# Fitting a helical minibinder to a Burkholderia helix-turn-helix protein

The starting design was a 71-residue minibinder that laid two helices against a helix-turn-helix domain-containing protein from Burkholderia multivorans. Every structure and outcome here came from computation, with nothing measured at the bench.

Target sequence: MTDPNHDIVPTLRMFDGVMTGLAADEIERLRKRVAELEADAEAEARLTDEPSLTNPLTPYGMLVRALRIVSGTTLMDMAKALLTTPAKLSAMEFGRAPVTPEFAFDVAAYFDALGVPCTESALRAAARAQGGEKS

Starting binder: MSEERKRKIRKAIKKHREMKKKLKEKKKREVKEAKKEGNDELVAYIYRRFYETWYALNFIIEEKLEELEES

The two are predicted to dock like this:
Amino acid sequence: MTDPNHDIVPTLRMFDGVMTGLAADEIERLRKRVAELEADAEAEARLTDEPSLTNPLTPYGMLVRALRIVSGTTLMDMAKALLTTPAKLSAMEFGRAPVTPEFAFDVAAYFDALGVPCTESALRAAARAQGGEKS
Amino acid sequence: MSEERKRKIRKAIKKHREMKKKLKEKKKREVKEAKKEGNDELVAYIYRRFYETWYALNFIIEEKLEELEES
Repeated sequence: MTDPNHDIVPTLRMFDGVMTGLAADEIERLRKRVAELEADAEAEARLTDEPSLTNPLTPYGMLVRALRIVSGTTLMDMAKALLTTPAKLSAMEFGRAPVTPEFAFDVAAYFDALGVPCTESALRAAARAQGGEKS
Repeated sequence: MSEERKRKIRKAIKKHREMKKKLKEKKKREVKEAKKEGNDELVAYIYRRFYETWYALNFIIEEKLEELEES
């Protein structure tokens, strides 16, 4: 197996042989395949709970994830406790769905039950920052 | 603000500070293990996750300290 970090395609084509041309074609095909897999992985990251530069967490999302870390809970357990789905929670954390004050209260109560108290005002403030001013 | 409300806020600040201390200790252990394995990518990930969580806890603590000050 050749070194994947080293591009030998131009070198192979310079030799002008039929066998070297076939090897260069296969390397080009593999490079195209790698690029496709990298693009799929980036798209998959946007569909999962993994933030990126092109799909960052909102301030609310950053806060909730920190609270899950320190409380030792998971996205799935939180969804079950709040009678919703991981997809709906993720949408709120990435700013694809709004966070109502009523929902922020339920989230704060959830974390309070896990031993992380007095989070409601911080959660509401973080939610307002992503949604603009509230009336 | 009532004295009972102030007491609740002080207890919450103390609890969040305890969580910060535990987080720092956990980070130290995880970094030490990752360095022993020579896994620099894991070390970077542990630091990033630590600081993101640390800042979120600080945000809560600072908000509660401001609430006490305004009373």

The binder's first helix mainly followed a target loop. Ala12 touched the target's Cys118, Lys15 and His16 lay against its Pro117, and His16 also hydrogen-bonded to that proline's backbone. Met19 reached both Val116 in the loop and Val70 on a target helix.

The binder's second helix covered a largely nonpolar helical surface. Arg49 met the target's Ile69, Thr53 its Ala66 and Leu57 its Val70, while Ala56, Phe59 and Ile60 gathered around its Leu63. Binder Phe59 and Glu63 touched target Ala122, with Glu63 bonding to its backbone. Binder Glu63 and Lys64 hydrogen-bonded to target Ser121, and Lys64 also rested against Cys118.

## 1. Binder Ala12

Replacing alanine 12 with asparagine likely disfavored complex formation, and by a wide margin. The alanine had sat against the target's Cys118, whereas the variant could not be placed reliably. A larger, polar amide may be hard to accommodate so close to the loop.

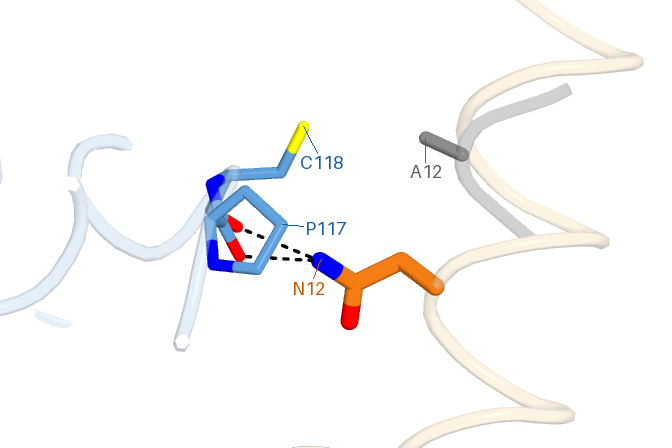
Alanine 12 to asparagine near target Pro117 and Cys118, with the old side chain gray, the new one orange and target residues blue. These views use one predicted model apiece and draw its polar contacts as dashes; some don't hold up in repeat predictions, and the text doesn't count them.

## 2. Binder Ala56

Predicted binding after changing alanine 56 to methionine was stronger. Alanine had reached only the target's Leu63; methionine kept that contact and added Met62 and Ala66. Its flexible, nonpolar chain probably covered surface that a methyl group had left open. This candidate became the running best.

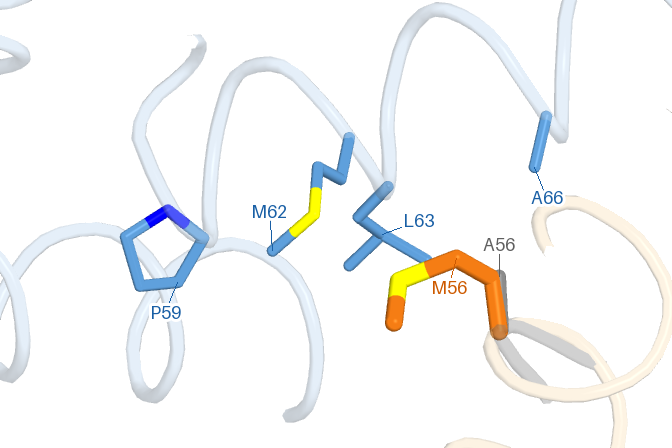
Alanine 56 to methionine, with target Pro59, Met62, Leu63 and Ala66.

## 3. Binder Arg49

The computed effect of arginine 49 to lysine, judged against the running best, was a large reduction in binding. Arginine had lain against the target's Ile69, and the lysine variant found no dependable position. Both are positively charged, so charge alone was evidently not enough.

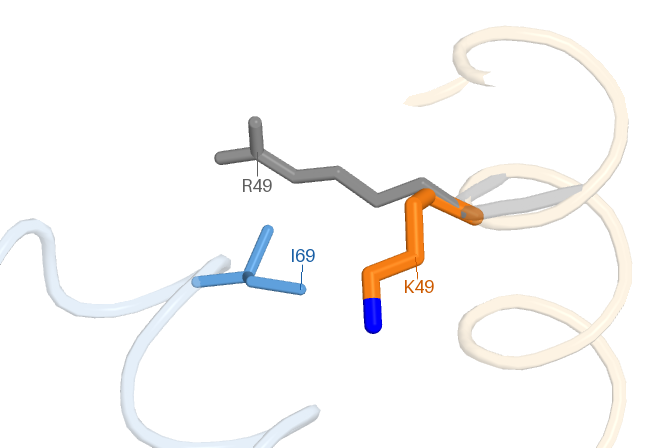
Arginine 49 to lysine beside target Ile69, overlaid on the earlier pose.

## 4. Binder Thr53

With threonine 53 changed to isoleucine, modelled binding went down sharply. In the running best, threonine touched the target's Ala66 and Ile69. Isoleucine might seem suited to such neighbors, but no convincing complex emerged. Its extra bulk or the missing hydroxyl could have been responsible.

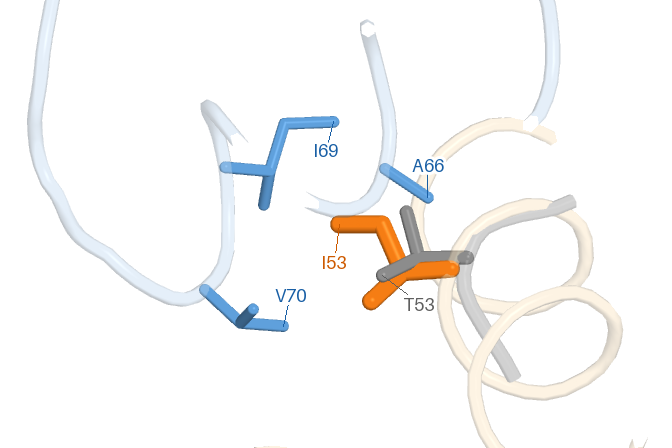
Threonine 53 to isoleucine near target Ala66, Ile69 and Val70, overlaid on the earlier pose.

## 5. Binder Leu57

The leucine 57 to histidine variant was predicted to bind much worse. Leucine had made a hydrophobic contact with the target's Val70, and with histidine the binder's placement became uncertain. A flat, polar ring is probably a poor partner for valine's methyl groups.

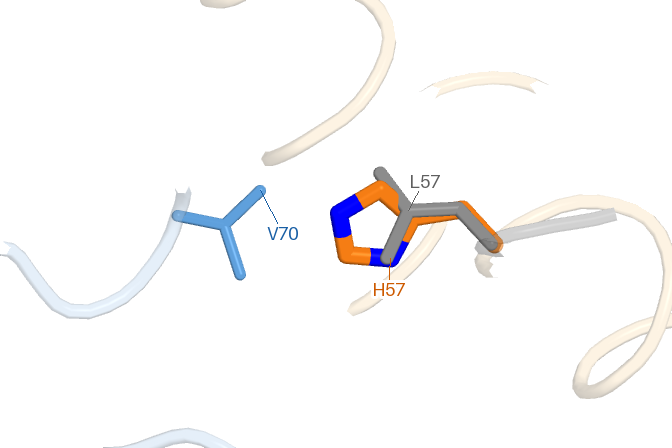
Leucine 57 to histidine beside target Val70, overlaid on the earlier pose.

## 6. Binder Met19

Changing methionine 19 to glutamine likely disfavored the complex heavily. Methionine had bridged the target's Val70 and Val116. Glutamine kept only Val70, although binder His16 picked up a contact with Val116. The two side chains are similar in length, which suggests that methionine's nonpolar character was what suited the space between the valines.

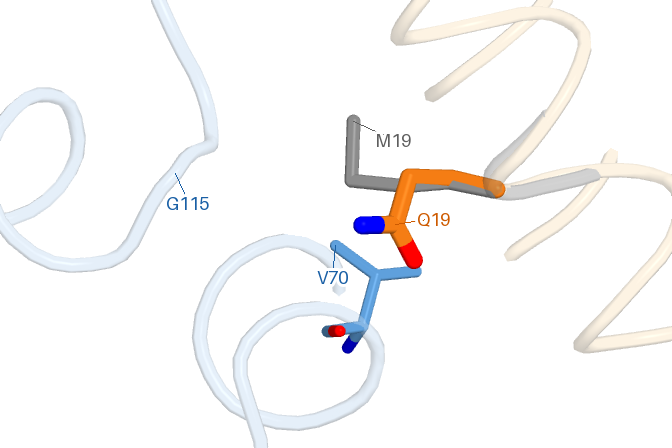
Methionine 19 to glutamine near target Val70 and Gly115, with the old binder overlaid on the new pose.

## 7. Binder Ile60

Binding after replacing isoleucine 60 with valine was computed to be far weaker. Isoleucine had touched the target's Leu63, and the variant had no well-defined pose. Valine is shorter by one carbon and may have left a gap, at least among the neighbors it had in this design.

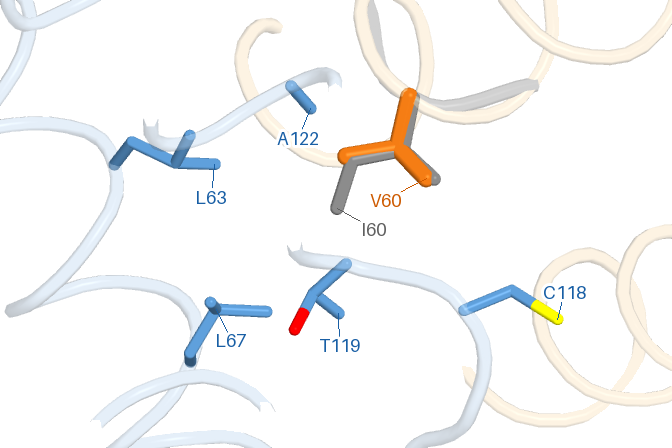
Isoleucine 60 to valine amid target Leu63, Leu67, Cys118, Thr119 and Ala122, overlaid on the earlier pose.

## 8. Binder Ala12, Lys15, Arg49 and Leu57

This candidate combined alanine 12 to tyrosine, lysine 15 to leucine, arginine 49 to leucine and leucine 57 to glutamine. The predicted effect was a steep reduction in binding. The original residues had touched the target's Cys118, Pro117, Ile69 and Val70, respectively, and no reliable arrangement remained. Crowding at 12 and polarity at 57 are plausible causes, but no replacement could be singled out.

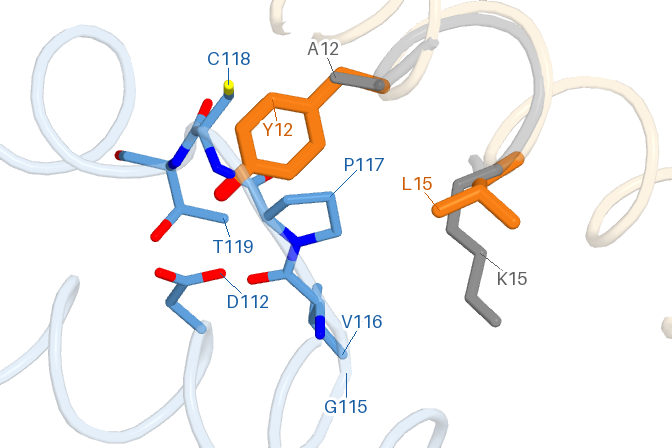
Alanine 12 to tyrosine and lysine 15 to leucine near target Asp112 and Gly115 through Thr119, overlaid on the earlier pose.

## 9. Binder Leu57

When leucine 57 became arginine, expected binding fell a long way. Leucine's contact with the target's Val70 gave way to an unresolved pose. Burying a charged group against valine would cost it its water and offer no compensating partner.

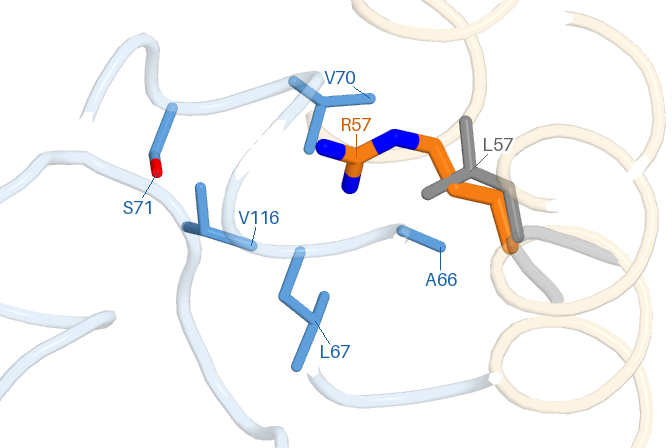
Leucine 57 to arginine near target Ala66, Leu67, Val70, Ser71 and Val116, overlaid on the earlier pose.

## 10. Binder Leu57

The leucine 57 to lysine variant came out as a far poorer predicted binder, again without a trustworthy placement. Lysine's hydrocarbon stem apparently could not stand in for leucine against the target's Val70. Together with histidine and arginine, this pointed to a site that dislikes polar groups.

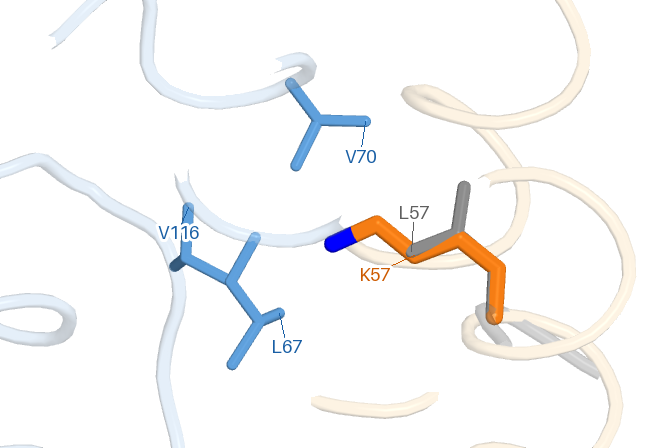
Leucine 57 to lysine near target Leu67, Val70 and Val116, overlaid on the earlier pose.

## 11. Binder His16

Replacing histidine 16 with valine likely worked strongly against complex formation. Histidine had hydrogen-bonded to the backbone of the target's Pro117, and the variant could not be positioned with confidence. Valine removed both the bond donor and the ring's reach, so this candidate alone could not say which mattered.

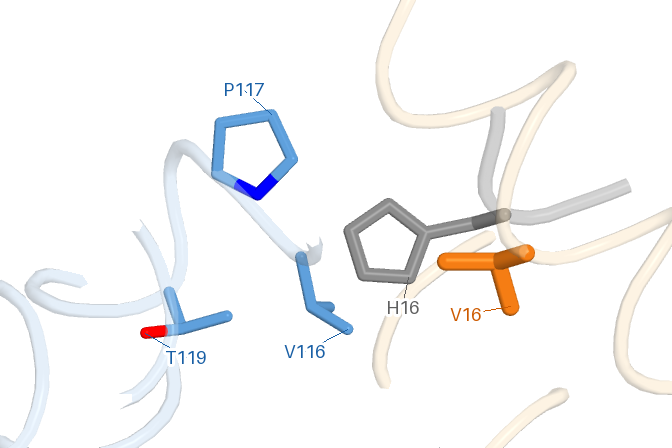
Histidine 16 to valine, with target Val116, Pro117 and Thr119.

## 12. Binder Arg49

Modelled binding after arginine 49 to phenylalanine was much weaker. An aromatic ring could in principle cover the target's Ile69 as arginine had, yet the complex was left ill-defined. Hydrophobic surface alone did not appear to satisfy this position.

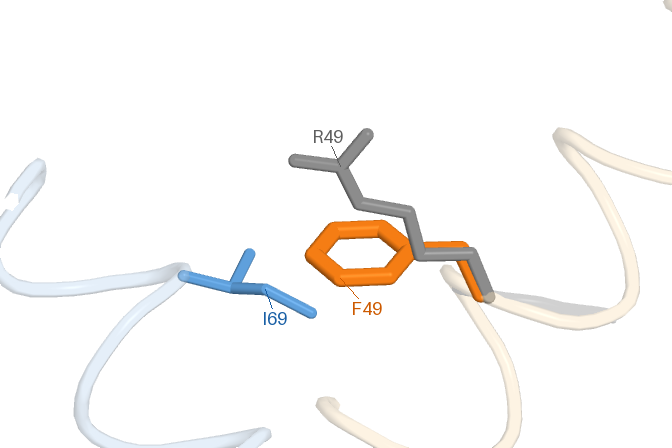
Arginine 49 to phenylalanine beside target Ile69, overlaid on the earlier pose.

## 13. Binder Arg49

The effect of arginine 49 to isoleucine was a large drop in predicted binding, with no settled pose to replace the one holding arginine against the target's Ile69. Charged, aromatic and aliphatic substitutes had now all fared badly. Arginine's length and flat, charged tip may matter together, though the contact with Ile69 does not explain such selectivity.

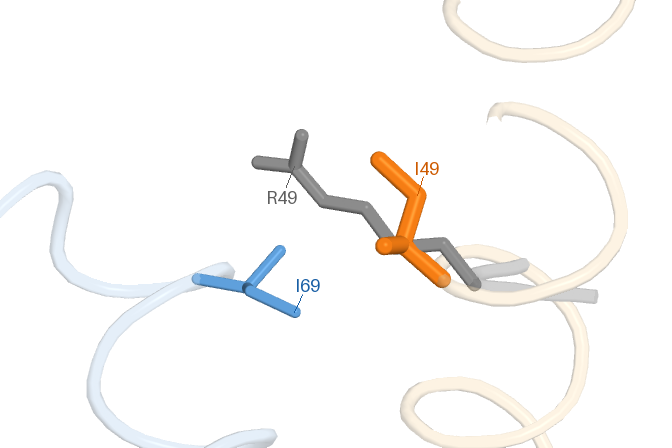
Arginine 49 to isoleucine beside target Ile69, overlaid on the earlier pose.

## 14. Binder Arg5, Arg49, Phe59 and Lys64

With arginine 5 changed to valine, arginine 49 to phenylalanine, phenylalanine 59 to tyrosine and lysine 64 to leucine, computed binding went far down. Arg5 had made no lasting target contact. Arg49 had met the target's Ile69, Phe59 its Ala122, and Lys64 its Cys118 and Ser121. The variant lacked a credible pose, but phenylalanine at 49 had produced that result alone, so little could be concluded about the other replacements.

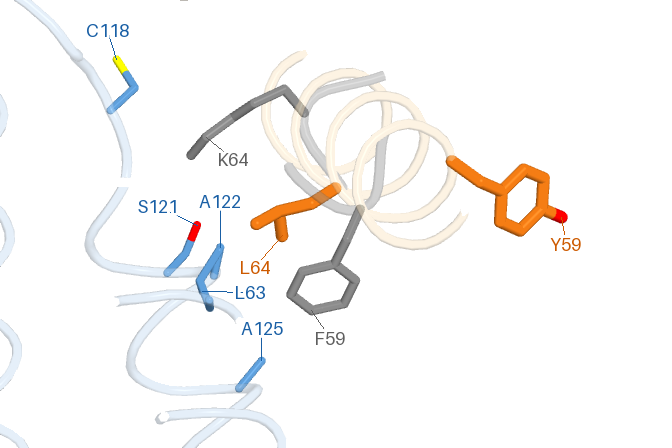
Lysine 64 to leucine and phenylalanine 59 to tyrosine near target Leu63, Cys118, Ser121, Ala122 and Ala125, overlaid on the earlier pose.

## 15. Binder Arg49, Leu57, Phe59 and Glu63

The variant carrying arginine 49 to tryptophan, leucine 57 to phenylalanine, phenylalanine 59 to tyrosine and glutamate 63 to glutamine was expected to bind much worse. These positions had engaged the target's Ile69, Val70, Ala122 and Ser121, the last through a hydrogen bond, and the new binder could not be seated reliably. Losing Arg49 was a reasonable suspect, though the bulkier rings and the neutralized glutamate could also have contributed.

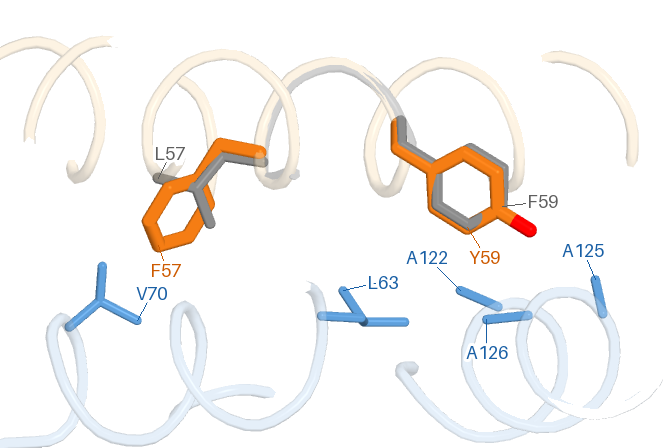
Leucine 57 to phenylalanine and phenylalanine 59 to tyrosine near target Leu63, Val70, Ala122, Ala125 and Ala126, overlaid on the earlier pose.

## 16. Binder His16

Changing histidine 16 to phenylalanine likely favored complex formation. The hydrogen bond to the target's Pro117 backbone disappeared, and the new ring settled against Val116. Elsewhere, binder Lys64 gained a hydrogen bond to the backbone of target Cys118. Set beside the valine result, this suggested that a ring reaching the loop mattered more than histidine's bond. This candidate, which retained Met56, became the running best.

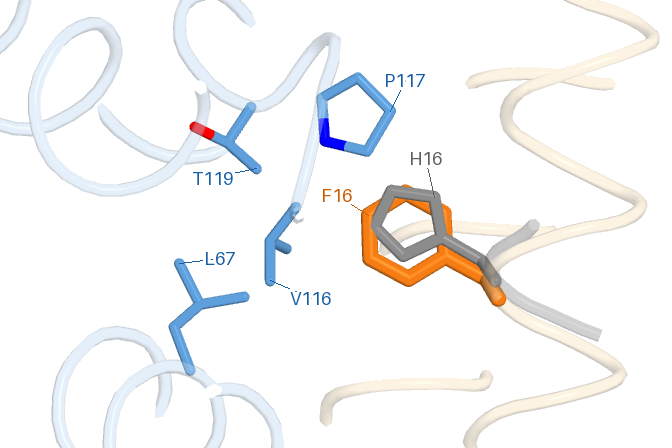
Histidine 16 to phenylalanine, with target Leu67, Val116, Pro117 and Thr119.

## 17. Binder Phe16

Predicted binding after phenylalanine 16 to tyrosine was stronger. Tyrosine kept the contact with the target's Val116, added Pro117 and restored a hydrogen bond to that proline's backbone. It seemed to combine phenylalanine's broad ring with a donor like histidine's. Binder Lys8 also came against target Cys118, and binder Glu63 against Ala122. The tyrosine variant took over as the running best.

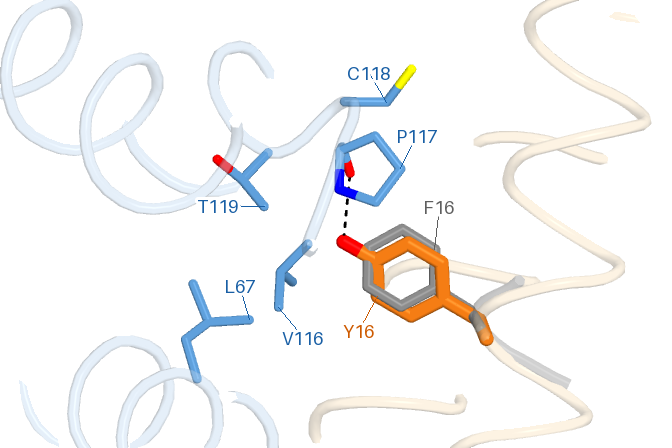
Phenylalanine 16 to tyrosine, with target Leu67, Val116, Pro117, Cys118 and Thr119.

## 18. Binder Tyr16, Tyr55, Ile60 and Lys64

This candidate combined tyrosine 16 to phenylalanine, tyrosine 55 to aspartate, isoleucine 60 to valine and lysine 64 to leucine. The computed effect on binding was an improvement, and all four were carried into the new running best.

Phe16 lay against the target's Val116 and Pro117 without the backbone bond, and position 55 made no consistent target contact before or after. Val60 touched target Ala122 in place of Leu63, which binder Phe59 now reached. Leu64 only grazed target Cys118, giving up lysine's hydrogen bonds to Cys118 and Ser121. Binder Lys8 lost Cys118, and binder Glu63 lost its hold on Ser121.

The contacts do not readily explain the gain, and no single replacement can be credited. Valine at 60 had been very costly alone, and phenylalanine had trailed tyrosine at 16, so their effects probably depended on the surrounding residues.

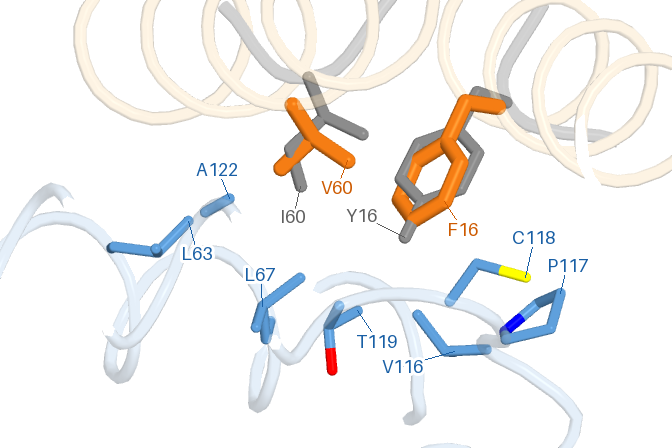
Tyrosine 16 to phenylalanine and isoleucine 60 to valine, with target Leu63, Leu67, Val116 through Thr119, and Ala122.

## 19. Binder Ala12, Phe16, Glu63 and Glu67

With alanine 12 changed to proline, phenylalanine 16 to aspartate, glutamate 63 to leucine and glutamate 67 to methionine, modelled binding dropped steeply. Ala12 had touched the target's Cys118, Phe16 its Val116 and Pro117, and Glu63 its Ala122, while Glu67 had merely brushed Ser121. No dependable complex was found. Proline can disrupt a helix, and aspartate put a charge where a ring had covered nonpolar residues, but their effects could not be separated from the rest.

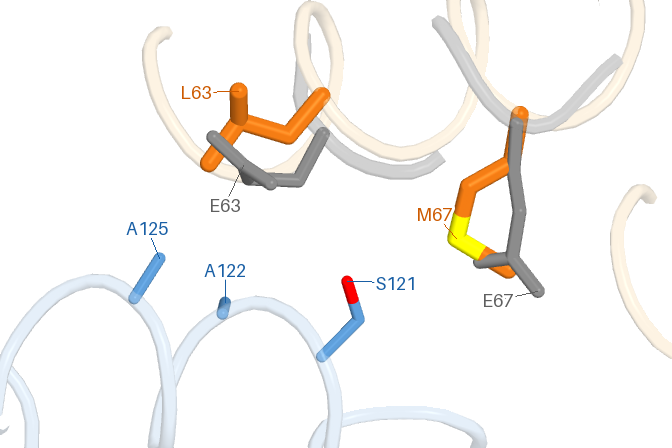
Glutamate 63 to leucine and glutamate 67 to methionine near target Ser121, Ala122 and Ala125, overlaid on the earlier pose.

## The final design and the target's preferences

The best design overall was candidate 18, with a confidently modelled interface and far better predicted binding than the start. It differed from the starting binder by Phe16, Asp55, Met56, Val60 and Leu64. In its structure, binder Lys15 also hydrogen-bonded to the backbone of target Gly115.

Final binder: MSEERKRKIRKAIKKFREMKKKLKEKKKREVKEAKKEGNDELVAYIYRRFYETWDMLNFVIEELLEELEES

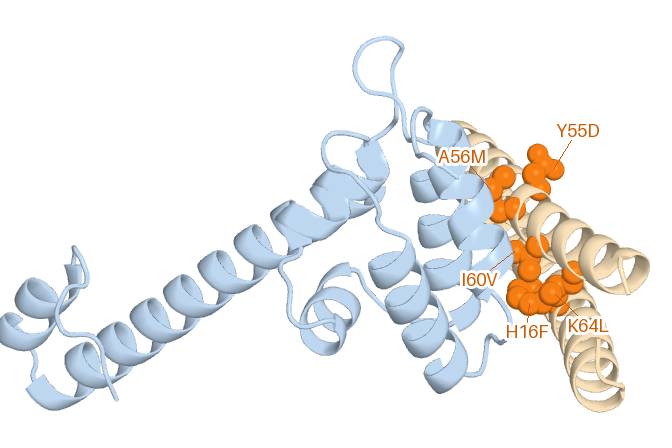
The whole final complex, with the target pale blue, the binder pale orange and the side chains that differ from the start as orange spheres.

Along the target's loop, the predictions favored a small alanine at binder position 12 against Cys118, a phenylalanine or tyrosine ring at 16 over Val116 and Pro117, and methionine at 19 between Val70 and Val116. Along the target's helices, they favored methionine at 56 across Met62, Leu63 and Ala66, leucine at 57 against Val70, threonine at 53 beside Ala66, and arginine at 49 over Ile69. Binder Phe59 and Val60 completed the nonpolar cover of target Leu63 and Ala122, although valine was favored only alongside other replacements. Hydrogen bonds to target Ser121 appeared dispensable in that setting.

The predictions argued against polar or charged replacements at binder positions 19 and 57, asparagine at 12, valine at 16, isoleucine at 53, and every substitute tried for Arg49. Overall, they favored nonpolar side chains sized to each site over a general increase in hydrophobicity.